Design log: a minibinder against a phage major capsid protein

Target, the phage major capsid protein from Candidatus Accumulibacter (possibly one domain of it): MSKHLCELQARKTTLVKEARSLTDPAASKKRDLTDEEVSAFDALRTRIDASSVAIGREAALIADENR

Starting binder, a 94-residue minibinder and the first parent sequence: SDDDEEDILSFMLVLKVRIQVSLEKHGIDDEESQSFIRIFEREMKRIYKRYRRKIRRAAASGNSEALEELLRRLRRKARRSKRRIAAQIREHAQ

Backbone model:
């Protein structure tokens, strides 16, 4: 696995962990997220989606190089 | 209580995400962004440690009025510290 692809995947893993840390306390207490928590979650989701696109792009280039 | 401590950590994570958004908005590179994040995390740990024992003691004694005051003061100090770091990010970007 390329160093760049590994770095992208590590960043995504960190973002997903943060998103979980944000939602888990509310879920365990059966309470709604606050407006601030919703806003922070939405920001994390945007960054997660962007990292998924970047990972897909890098993986596709690696596959083309290995043909 | 454990519930209040979890809520504090969640609140501090919300502030961290806001710092991360500010860093991206201002185009700060990864290494400098990590420097600001380390400063933020150090400040949040300092604030949390300052209030942790007082909060546990108030919760254990059932003094809900004192507990709510401590939580309010903690959140205010954390927000003030976050605003200070956000201003440093804006100044750095100029």
């Amino acid at each position: 696995m390329s160093k760049h692809l590994c770095e992208l995947q590590a960043r995504k893993t960190t973002l997903v962990k943060e998103a979980r840390s944000l939602t888990d306390p509310a879920a365990s207490k059966k309470r709604d997220l606050t407006d601030e928590e919703v806003s922070a979650f939405d920001a994390l989701r945007t960054r997660i989606d962007a990292s998924s696109v970047a990972i897909g792009r890098e993986a596709a280039l690696i596959a083309d190089e290995n043909r | 209580s454990d519930d209040d401590e979890e809520d504090i950590l969640s609140f501090m994570l919300v502030l961290k995400v806001r710092i991360q958004v500010s860093l991206e908005k201002h185009g700060i590179d990864d290494e400098e962004s990590q420097s600001f994040i380390r400063i933020f995390e150090r400040e949040m740990k300092r604030i949390y440690k300052r209030y942790r024992r007082k909060i546990r003691r108030a919760a254990a004694s059932g003094n809900s009025e004192a507990l709510e005051e401590l939580l309010r003061r903690l959140r205010r100090k954390a927000r003030r510290s976050k605003r200070r770091i956000a201003a440093q990010i804006r100044e750095h970007a100029q």

Everything said here about structure or binding was computed; none of it was measured.

1. The first edit was Glu24→Asp, in helix 1 of the binder. Glu24 lay against the target's Arg47 and formed a salt bridge with it. Engagement with the target likely intensified with this edit, and Asp24 entered the parent sequence. The modelled salt bridge to Arg47 survived, but the broader contact with that residue did not, and the binder's Arg18 lost some of its contact with target Glu36. The contacts therefore do not explain the gain; perhaps the shorter acid, with its charge unchanged, simply suited the site better.

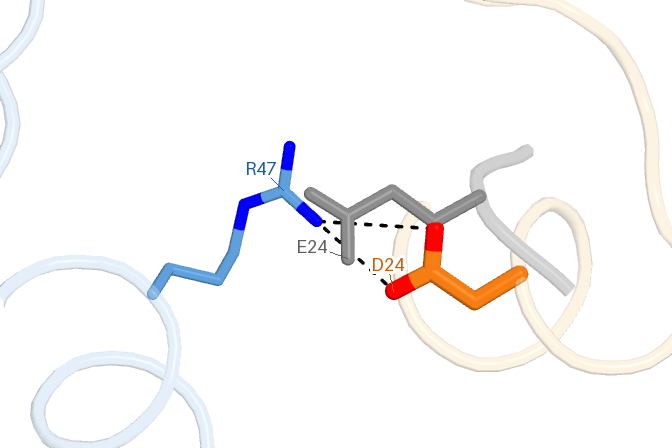
Close-up of Glu24→Asp with target residue Arg47; the old side chain is gray, the new one orange and the target blue. Here and below, any dashes link polar atoms that lie close in one sampled model; some don't hold up in repeat predictions, and the text doesn't count them.

2. Next came Lys16→Asp, also in helix 1. Lys16 formed a salt bridge with Glu18 of the target. The short version for Lys16→Asp: likely much worse binding, so Lys16 stayed. The modelling did not settle on a reliable placement for this variant, so its contacts cannot be read closely. The charges offer a plausible reason: the edit replaced a positive partner for Glu18 with a second negative group, which would be expected to repel it.

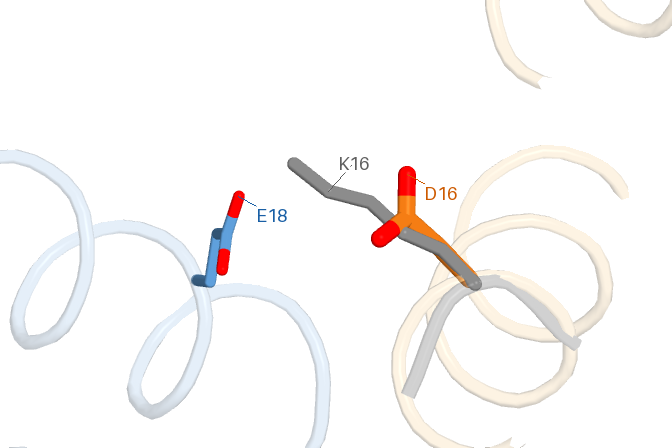
Close-up of Lys16→Asp, with the variant laid onto the earlier design's pose, and target residue Glu18.

3. Arg79→Met moved to helix 3. In the parent sequence Arg79 only grazed target Glu36. Carrying Arg79→Met, the binder was probably no different from the running best, and the edit was not carried forward. Met79 made no lasting contact with the target. Arginine can pair with a glutamate and methionine cannot, but the contact given up here was so slight that its loss may have cost little.

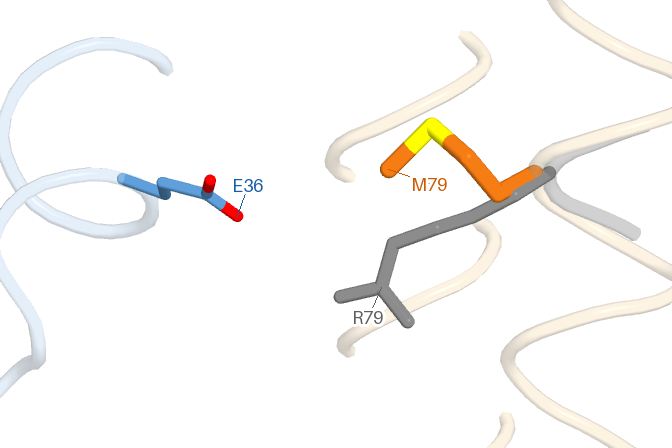
Close-up of Arg79→Met with target residue Glu36.

4. Ser10→Arg returned to helix 1. Ser10 made only glancing contact with the target's Ser21, Leu22, Pro25 and Glu37. When the edit was introduced into the running best, predicted binding improved, and Arg10 joined the parent sequence. The new side chain lay along Leu22 and Pro25 and formed a salt bridge with Glu37, although it also sat near two like charges, Lys29 and Arg31. The longer reach and the attraction to Glu37 probably outweighed that repulsion.

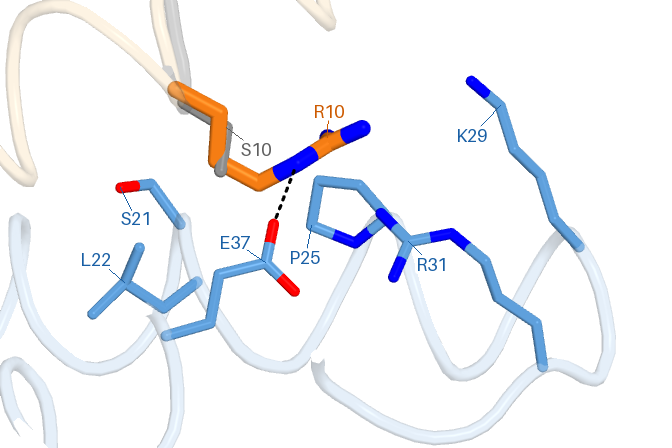
Close-up of Ser10→Arg with target residues Ser21, Leu22, Pro25, Lys29, Arg31 and Glu37.

5. This design combined Leu13→Arg in helix 1 + Asp30→Glu in helix 2. Leu13 rested on target residues Glu18 and Leu22, while Asp30 formed a salt bridge with Arg11. The interaction made by the double variant was predicted to gain strength over the running best, and both edits were kept. The binder shifted in its pose. Arg13's side chain hydrogen-bonded to the backbone of Ser21 and touched Pro25, though it came near the like-charged Arg31. Glu30 touched Ala10 and hydrogen-bonded to Thr14, while its backbone hydrogen-bonded to Glu7. These added polar contacts may have helped, but the two edits were never separated, so neither can be given the credit.

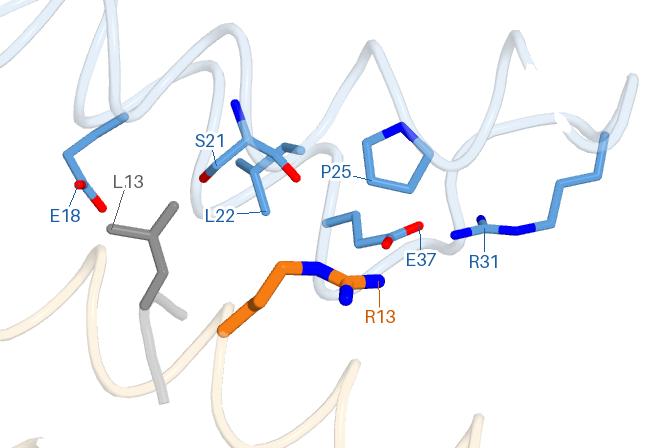
Close-up of Leu13→Arg with target residues Glu18, Ser21, Leu22, Pro25, Arg31 and Glu37.

6. Gln34→Phe was an edit in helix 2. Gln34 brushed against the target's Thr14 and did little else. The variant's engagement with the target likely faded, and Gln34 was retained. Phe34 found no stable contact of its own. Nearby, the backbone of Glu30 lost its hydrogen bond to Glu7, and Asp29 moved away from that same target residue. A large nonpolar ring probably suited this polar edge less well than glutamine did.

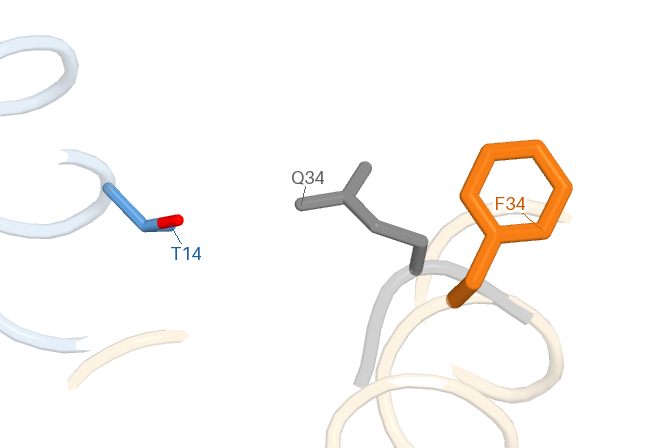
Close-up of Gln34→Phe with target residue Thr14.

7. Arg18→Ile in helix 1 + Glu30→Asp in helix 2 were tried together. Arg18 hydrogen-bonded to target Ser39 and lay against Ala40; Glu30 reached Ala10 and Thr14, with its backbone bonded to Glu7. The short version for the pair: likely far worse binding, and neither edit was adopted. Neither new residue kept a steady contact with the target, and Lys25 also moved off Arg47. Isoleucine cannot form arginine's polar contact with Ser39, which may be part of the reason, but this design alone could not divide the loss between the two edits.

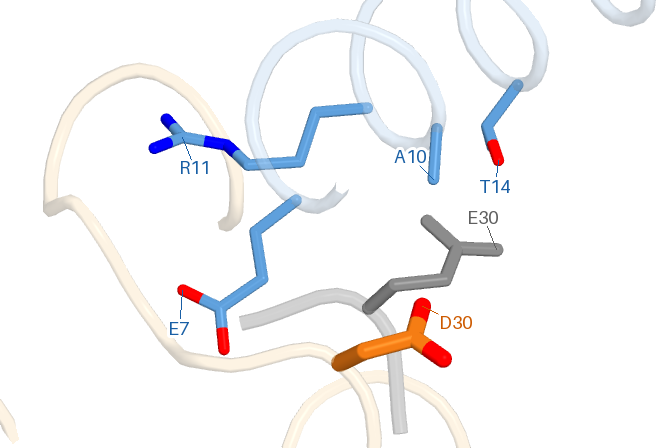
Close-up of Glu30→Asp with target residues Glu7, Ala10, Arg11 and Thr14.

8. Glu6→Lys changed a residue near the start of helix 1. Glu6 lay against the target's Lys29 and formed a salt bridge with it. Carrying Glu6→Lys, the binder was probably much weaker than the running best, so Glu6 stayed. Lys6 sat close to Lys29 with the same charge. Arg13 also lost its hydrogen bond to the backbone of Ser21. Replacing an attraction with a repulsion is the likeliest reason for the drop.

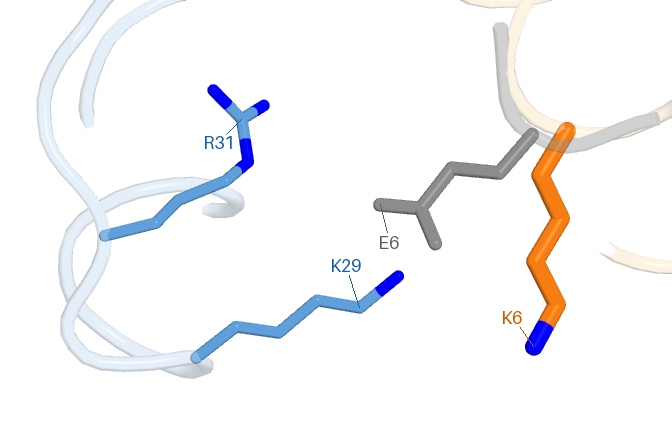
Close-up of Glu6→Lys with target residues Lys29 and Arg31.

9. Ile28→Leu fell in the loop between helices 1 and 2. Ile28 had only a faint contact with target Arg11. When the edit was introduced into the running best, predicted binding declined, and it was not carried forward. Leu28 made no steady contact. Elsewhere, Lys16 lost its packing against Glu18 and Asp29 drew away from Glu7, while Arg79 gained a salt bridge with Glu36. The contacts do not account for the result: the two side chains are equally nonpolar and differ only in shape.

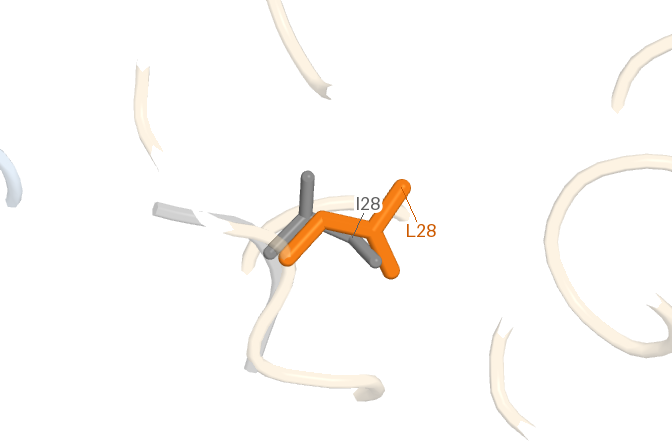
Close-up of Ile28→Leu, with no target residue near enough to be drawn.

10. Val17→Ser was made in helix 1. Val17 sat against the target's Leu22, Ala40 and Leu44, a nonpolar group. The interaction made by the Val17→Ser variant was predicted to lose a great deal of strength against the running best, and Val17 remained. No trustworthy pose emerged for the variant. Serine is smaller and polar, so it probably could not replace the nonpolar contact that valine made with these three residues.

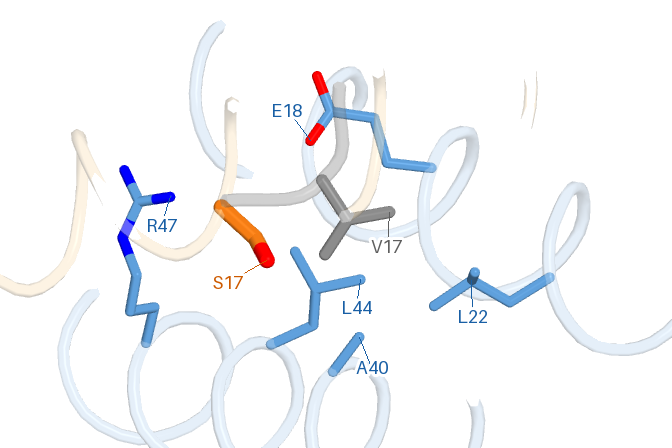
Close-up of Val17→Ser with target residues Glu18, Leu22, Ala40, Leu44 and Arg47.

11. Val14→Asn + Arg18→Phe placed two edits in helix 1. Val14 rested on target Glu37, and Arg18 hydrogen-bonded to Ser39 while touching Ala40. Engagement with the target likely faded severely, and the parent sequence was left unchanged. The modelled pose was again too uncertain to interpret. Phenylalanine lacks arginine's charge and hydrogen-bonding groups, which may have contributed, but the separate effect of Val14→Asn cannot be known from this pair.

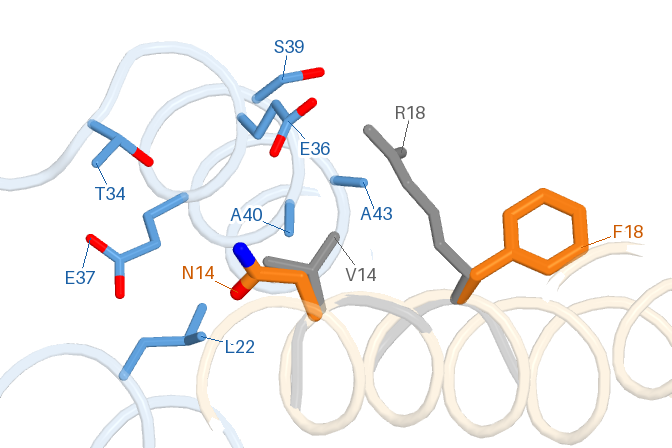
Close-up of Val14→Asn + Arg18→Phe, with the variant laid onto the earlier design's pose, and target residues Leu22, Thr34, Glu36, Glu37, Ser39, Ala40 and Ala43.

12. Arg18→Asn tested position 18 alone. Arg18 still held its hydrogen bond to Ser39 and its contact with Ala40 on the target. The short version for Arg18→Asn: likely far worse binding, and Arg18 was kept. Asn18 made no steady contact with the target, and the backbone hydrogen bond from Glu30 to Glu7 disappeared as well. Asparagine is polar but short and uncharged, so the loss suggests that arginine's length, its charge or both mattered here.

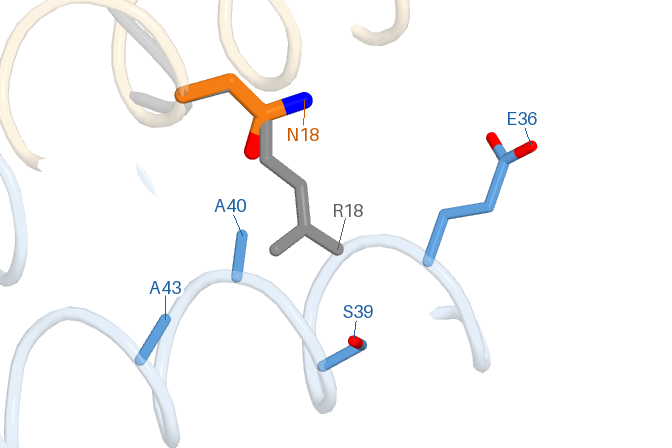
Close-up of Arg18→Asn with target residues Glu36, Ser39, Ala40 and Ala43.

13. Gln20→Val was another helix 1 edit. Gln20 lay against Glu18 of the target. Carrying Gln20→Val, the binder was probably stronger than the running best, and Val20 joined the parent sequence. Val20 kept the same contact with Glu18. In helix 2, Gln34 gained a hydrogen bond to Thr14, while Asp29 lost its contact with Glu7. The direct contacts hardly changed, so the reason remains open; a compact nonpolar side chain may simply have been a better fit.

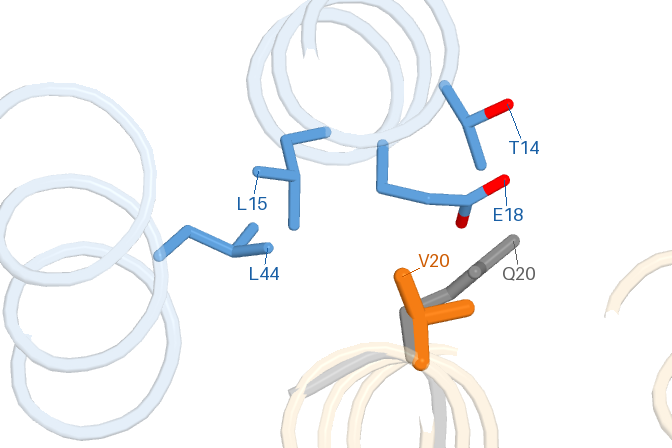
Close-up of Gln20→Val with target residues Thr14, Leu15, Glu18 and Leu44.

14. Val20→Ile revisited the same position. Val20 rested on target Glu18. When the edit was introduced into the running best, predicted binding declined, and Val20 was retained. Ile20 also touched Glu18, but changes appeared around it: Lys16 lost its packing against Glu18 and the backbone of Glu30 lost its hydrogen bond to Glu7, while Arg13 gained contact with Leu22 and Arg79 a salt bridge with Glu36. Isoleucine is as nonpolar as valine but larger, so the extra bulk may have been unwelcome.

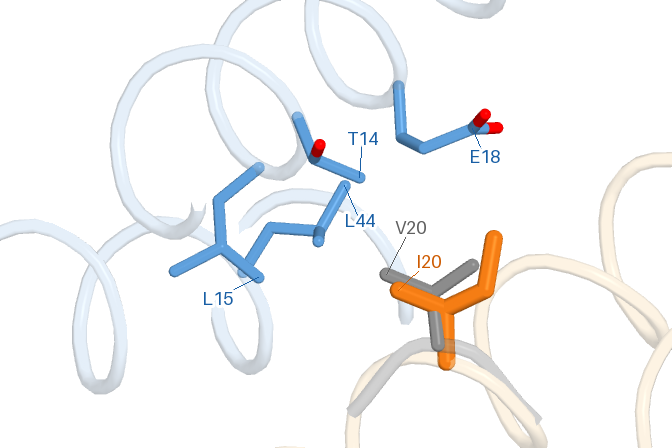
Close-up of Val20→Ile with target residues Thr14, Leu15, Glu18 and Leu44.

15. Val21→Arg changed the next residue along helix 1. Val21 lay against the target's Ala43, Leu44 and Arg47. The interaction made by the Val21→Arg variant was predicted to lose much of its strength against the running best, so the edit was dropped. Arg21 kept only the contact with Ala43. Arg18 lost its hydrogen bond to Ser39, and Asp24 its packing against Arg47. A large, positively charged side chain was probably a poor match for a small nonpolar site bordered by Arg47.

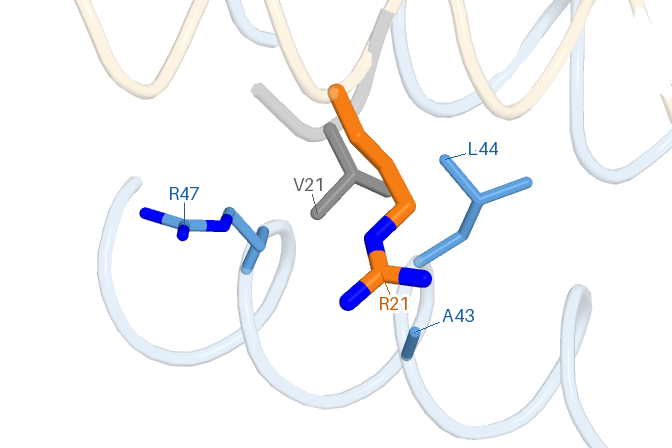
Close-up of Val21→Arg with target residues Ala43, Leu44 and Arg47.

16. Glu6→Gln + Val17→Ile combined two helix 1 edits. Glu6 formed a salt bridge with target Lys29, and Val17 touched Leu22, Ala40 and Leu44. The variant's engagement with the target likely faded, and both original residues stayed. Gln6 made no steady contact, whereas Ile17 touched the same three residues as valine had. Uncharged glutamine cannot form the salt bridge to Lys29, which may explain some of the decline, but the pair does not show that Ile17 was harmless.

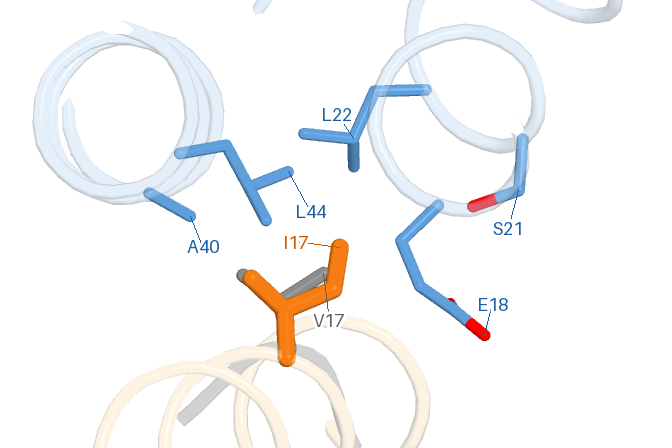
Close-up of Val17→Ile with target residues Glu18, Ser21, Leu22, Ala40 and Leu44.

17. Asp24→Glu restored the starting residue at position 24 in the now altered parent sequence. Asp24 formed salt bridges with target residues Arg11 and Arg47, touched Leu15, and hydrogen-bonded to Arg11 through its backbone. The short version for Asp24→Glu: likely worse binding, so Asp24 remained. Glu24 kept Arg47 and Leu15 but lost its contacts with Arg11. Glu30 and Gln34 also lost their hydrogen bonds to Thr14. With the charge unchanged, aspartate's shorter side chain probably suited this spot better.

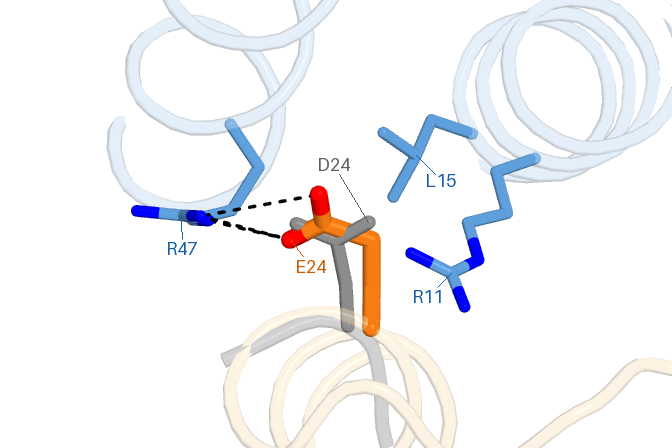
Close-up of Asp24→Glu with target residues Arg11, Leu15 and Arg47.

18. Glu30→Leu examined the helix 2 position by itself. Glu30 touched target residues Ala10 and Arg11 and hydrogen-bonded to Thr14, while its backbone bonded to Glu7. Carrying Glu30→Leu, the binder was probably no different from the running best, and Glu30 was left in place. Leu30 kept only the contact with Arg11, and Gln34 lost its hydrogen bond to Thr14. Those polar contacts apparently counted for little on balance, though the contacts do not show what made up for them.

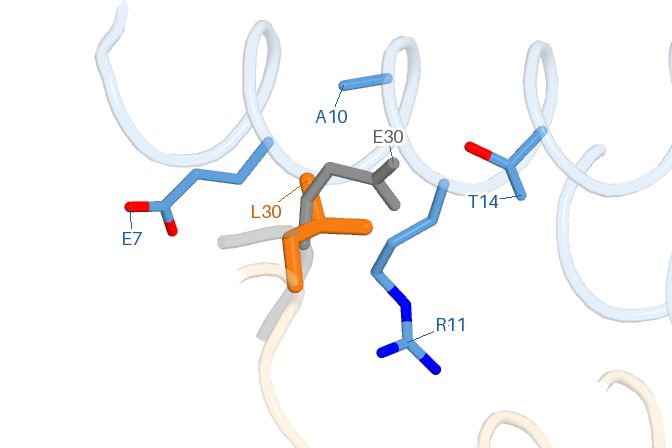
Close-up of Glu30→Leu with target residues Glu7, Ala10, Arg11 and Thr14.

19. Lys25→Pro fell near the end of helix 1. Lys25 lay against the target's Arg47. When the edit was introduced into the running best, predicted binding declined, and Lys25 was kept. Pro25 had only a trace of contact with Arg47, Arg18 lost its hydrogen bond to Ser39, and Asp24 lost its contact with Leu15. Proline tends to disrupt helices, so a disturbance of helix 1 is a reasonable inference.

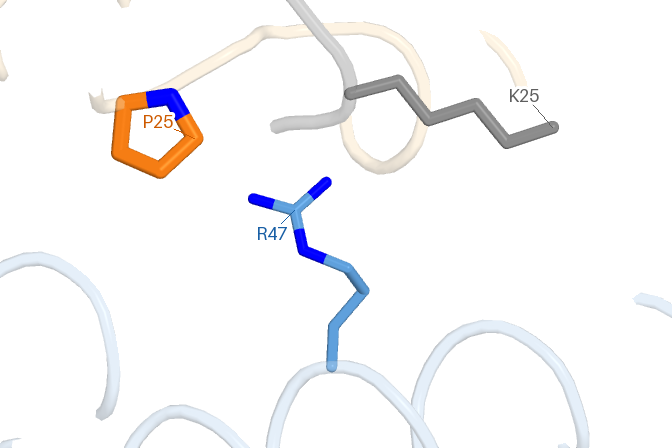
Close-up of Lys25→Pro, with the old binder laid onto the new pose, and target residue Arg47.

The overall best was the parent sequence as it stood after design 13, carrying Glu24→Asp + Ser10→Arg + Leu13→Arg + Asp30→Glu + Gln20→Val. It was predicted to bind far better than the starting binder, with a confidently modelled interface.

Best design: SDDDEEDILRFMRVLKVRIVVSLDKHGIDEEESQSFIRIFEREMKRIYKRYRRKIRRAAASGNSEALEELLRRLRRKARRSKRRIAAQIREHAQ

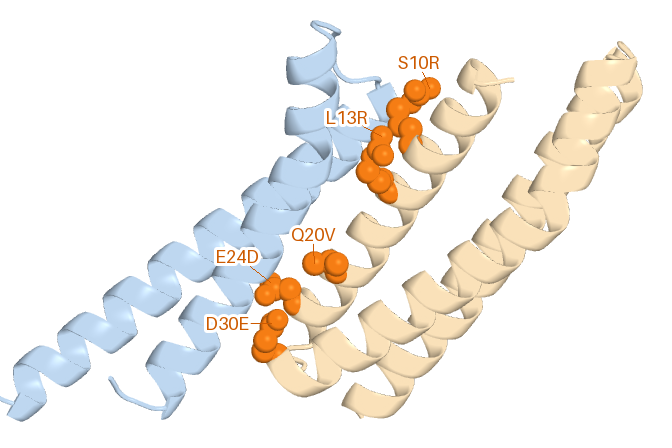
The whole final complex, with the target pale blue, the binder pale orange and the side chains that differ from the start shown as orange spheres.

What this target wants from a binder, as far as the predictions go, is a first helix that carries most of the interface. At its center they favored valine at positions 17 and 21, facing the target's Leu22, Ala40, Ala43 and Leu44. Polar serine at 17 and charged arginine at 21 were both strongly disfavored; isoleucine at 17 was tried only alongside another edit, so its own effect is unknown.

Around that center, charge had to match. The predictions favored glutamate at 6, opposite Lys29, and lysine at 16, opposite Glu18; reversing either charge was costly. Position 18 called for arginine, near Ser39 and Ala40: asparagine alone was far worse, and isoleucine and phenylalanine fared equally poorly in pairs. Aspartate was preferred to glutamate at 24, near Arg11 and Arg47, in both directions tested. Arginine at 10 was favored over serine, with Glu37 as its likely partner.

Size mattered too. Valine at 20 outdid both glutamine and isoleucine. Lysine at 25 was better than proline, which is best avoided inside this helix.

Other lessons are looser. Arginine at 13 arrived together with glutamate at 30, so its own value is unproven, and leucine at 30 did about as well as glutamate. Valine at 14 was challenged only in a pair. Glutamine at 34 was preferred to phenylalanine, and isoleucine at 28 to leucine for no visible reason. Position 79, on the third helix, tolerated methionine when tested early on, which suggests that it carried little of the binding.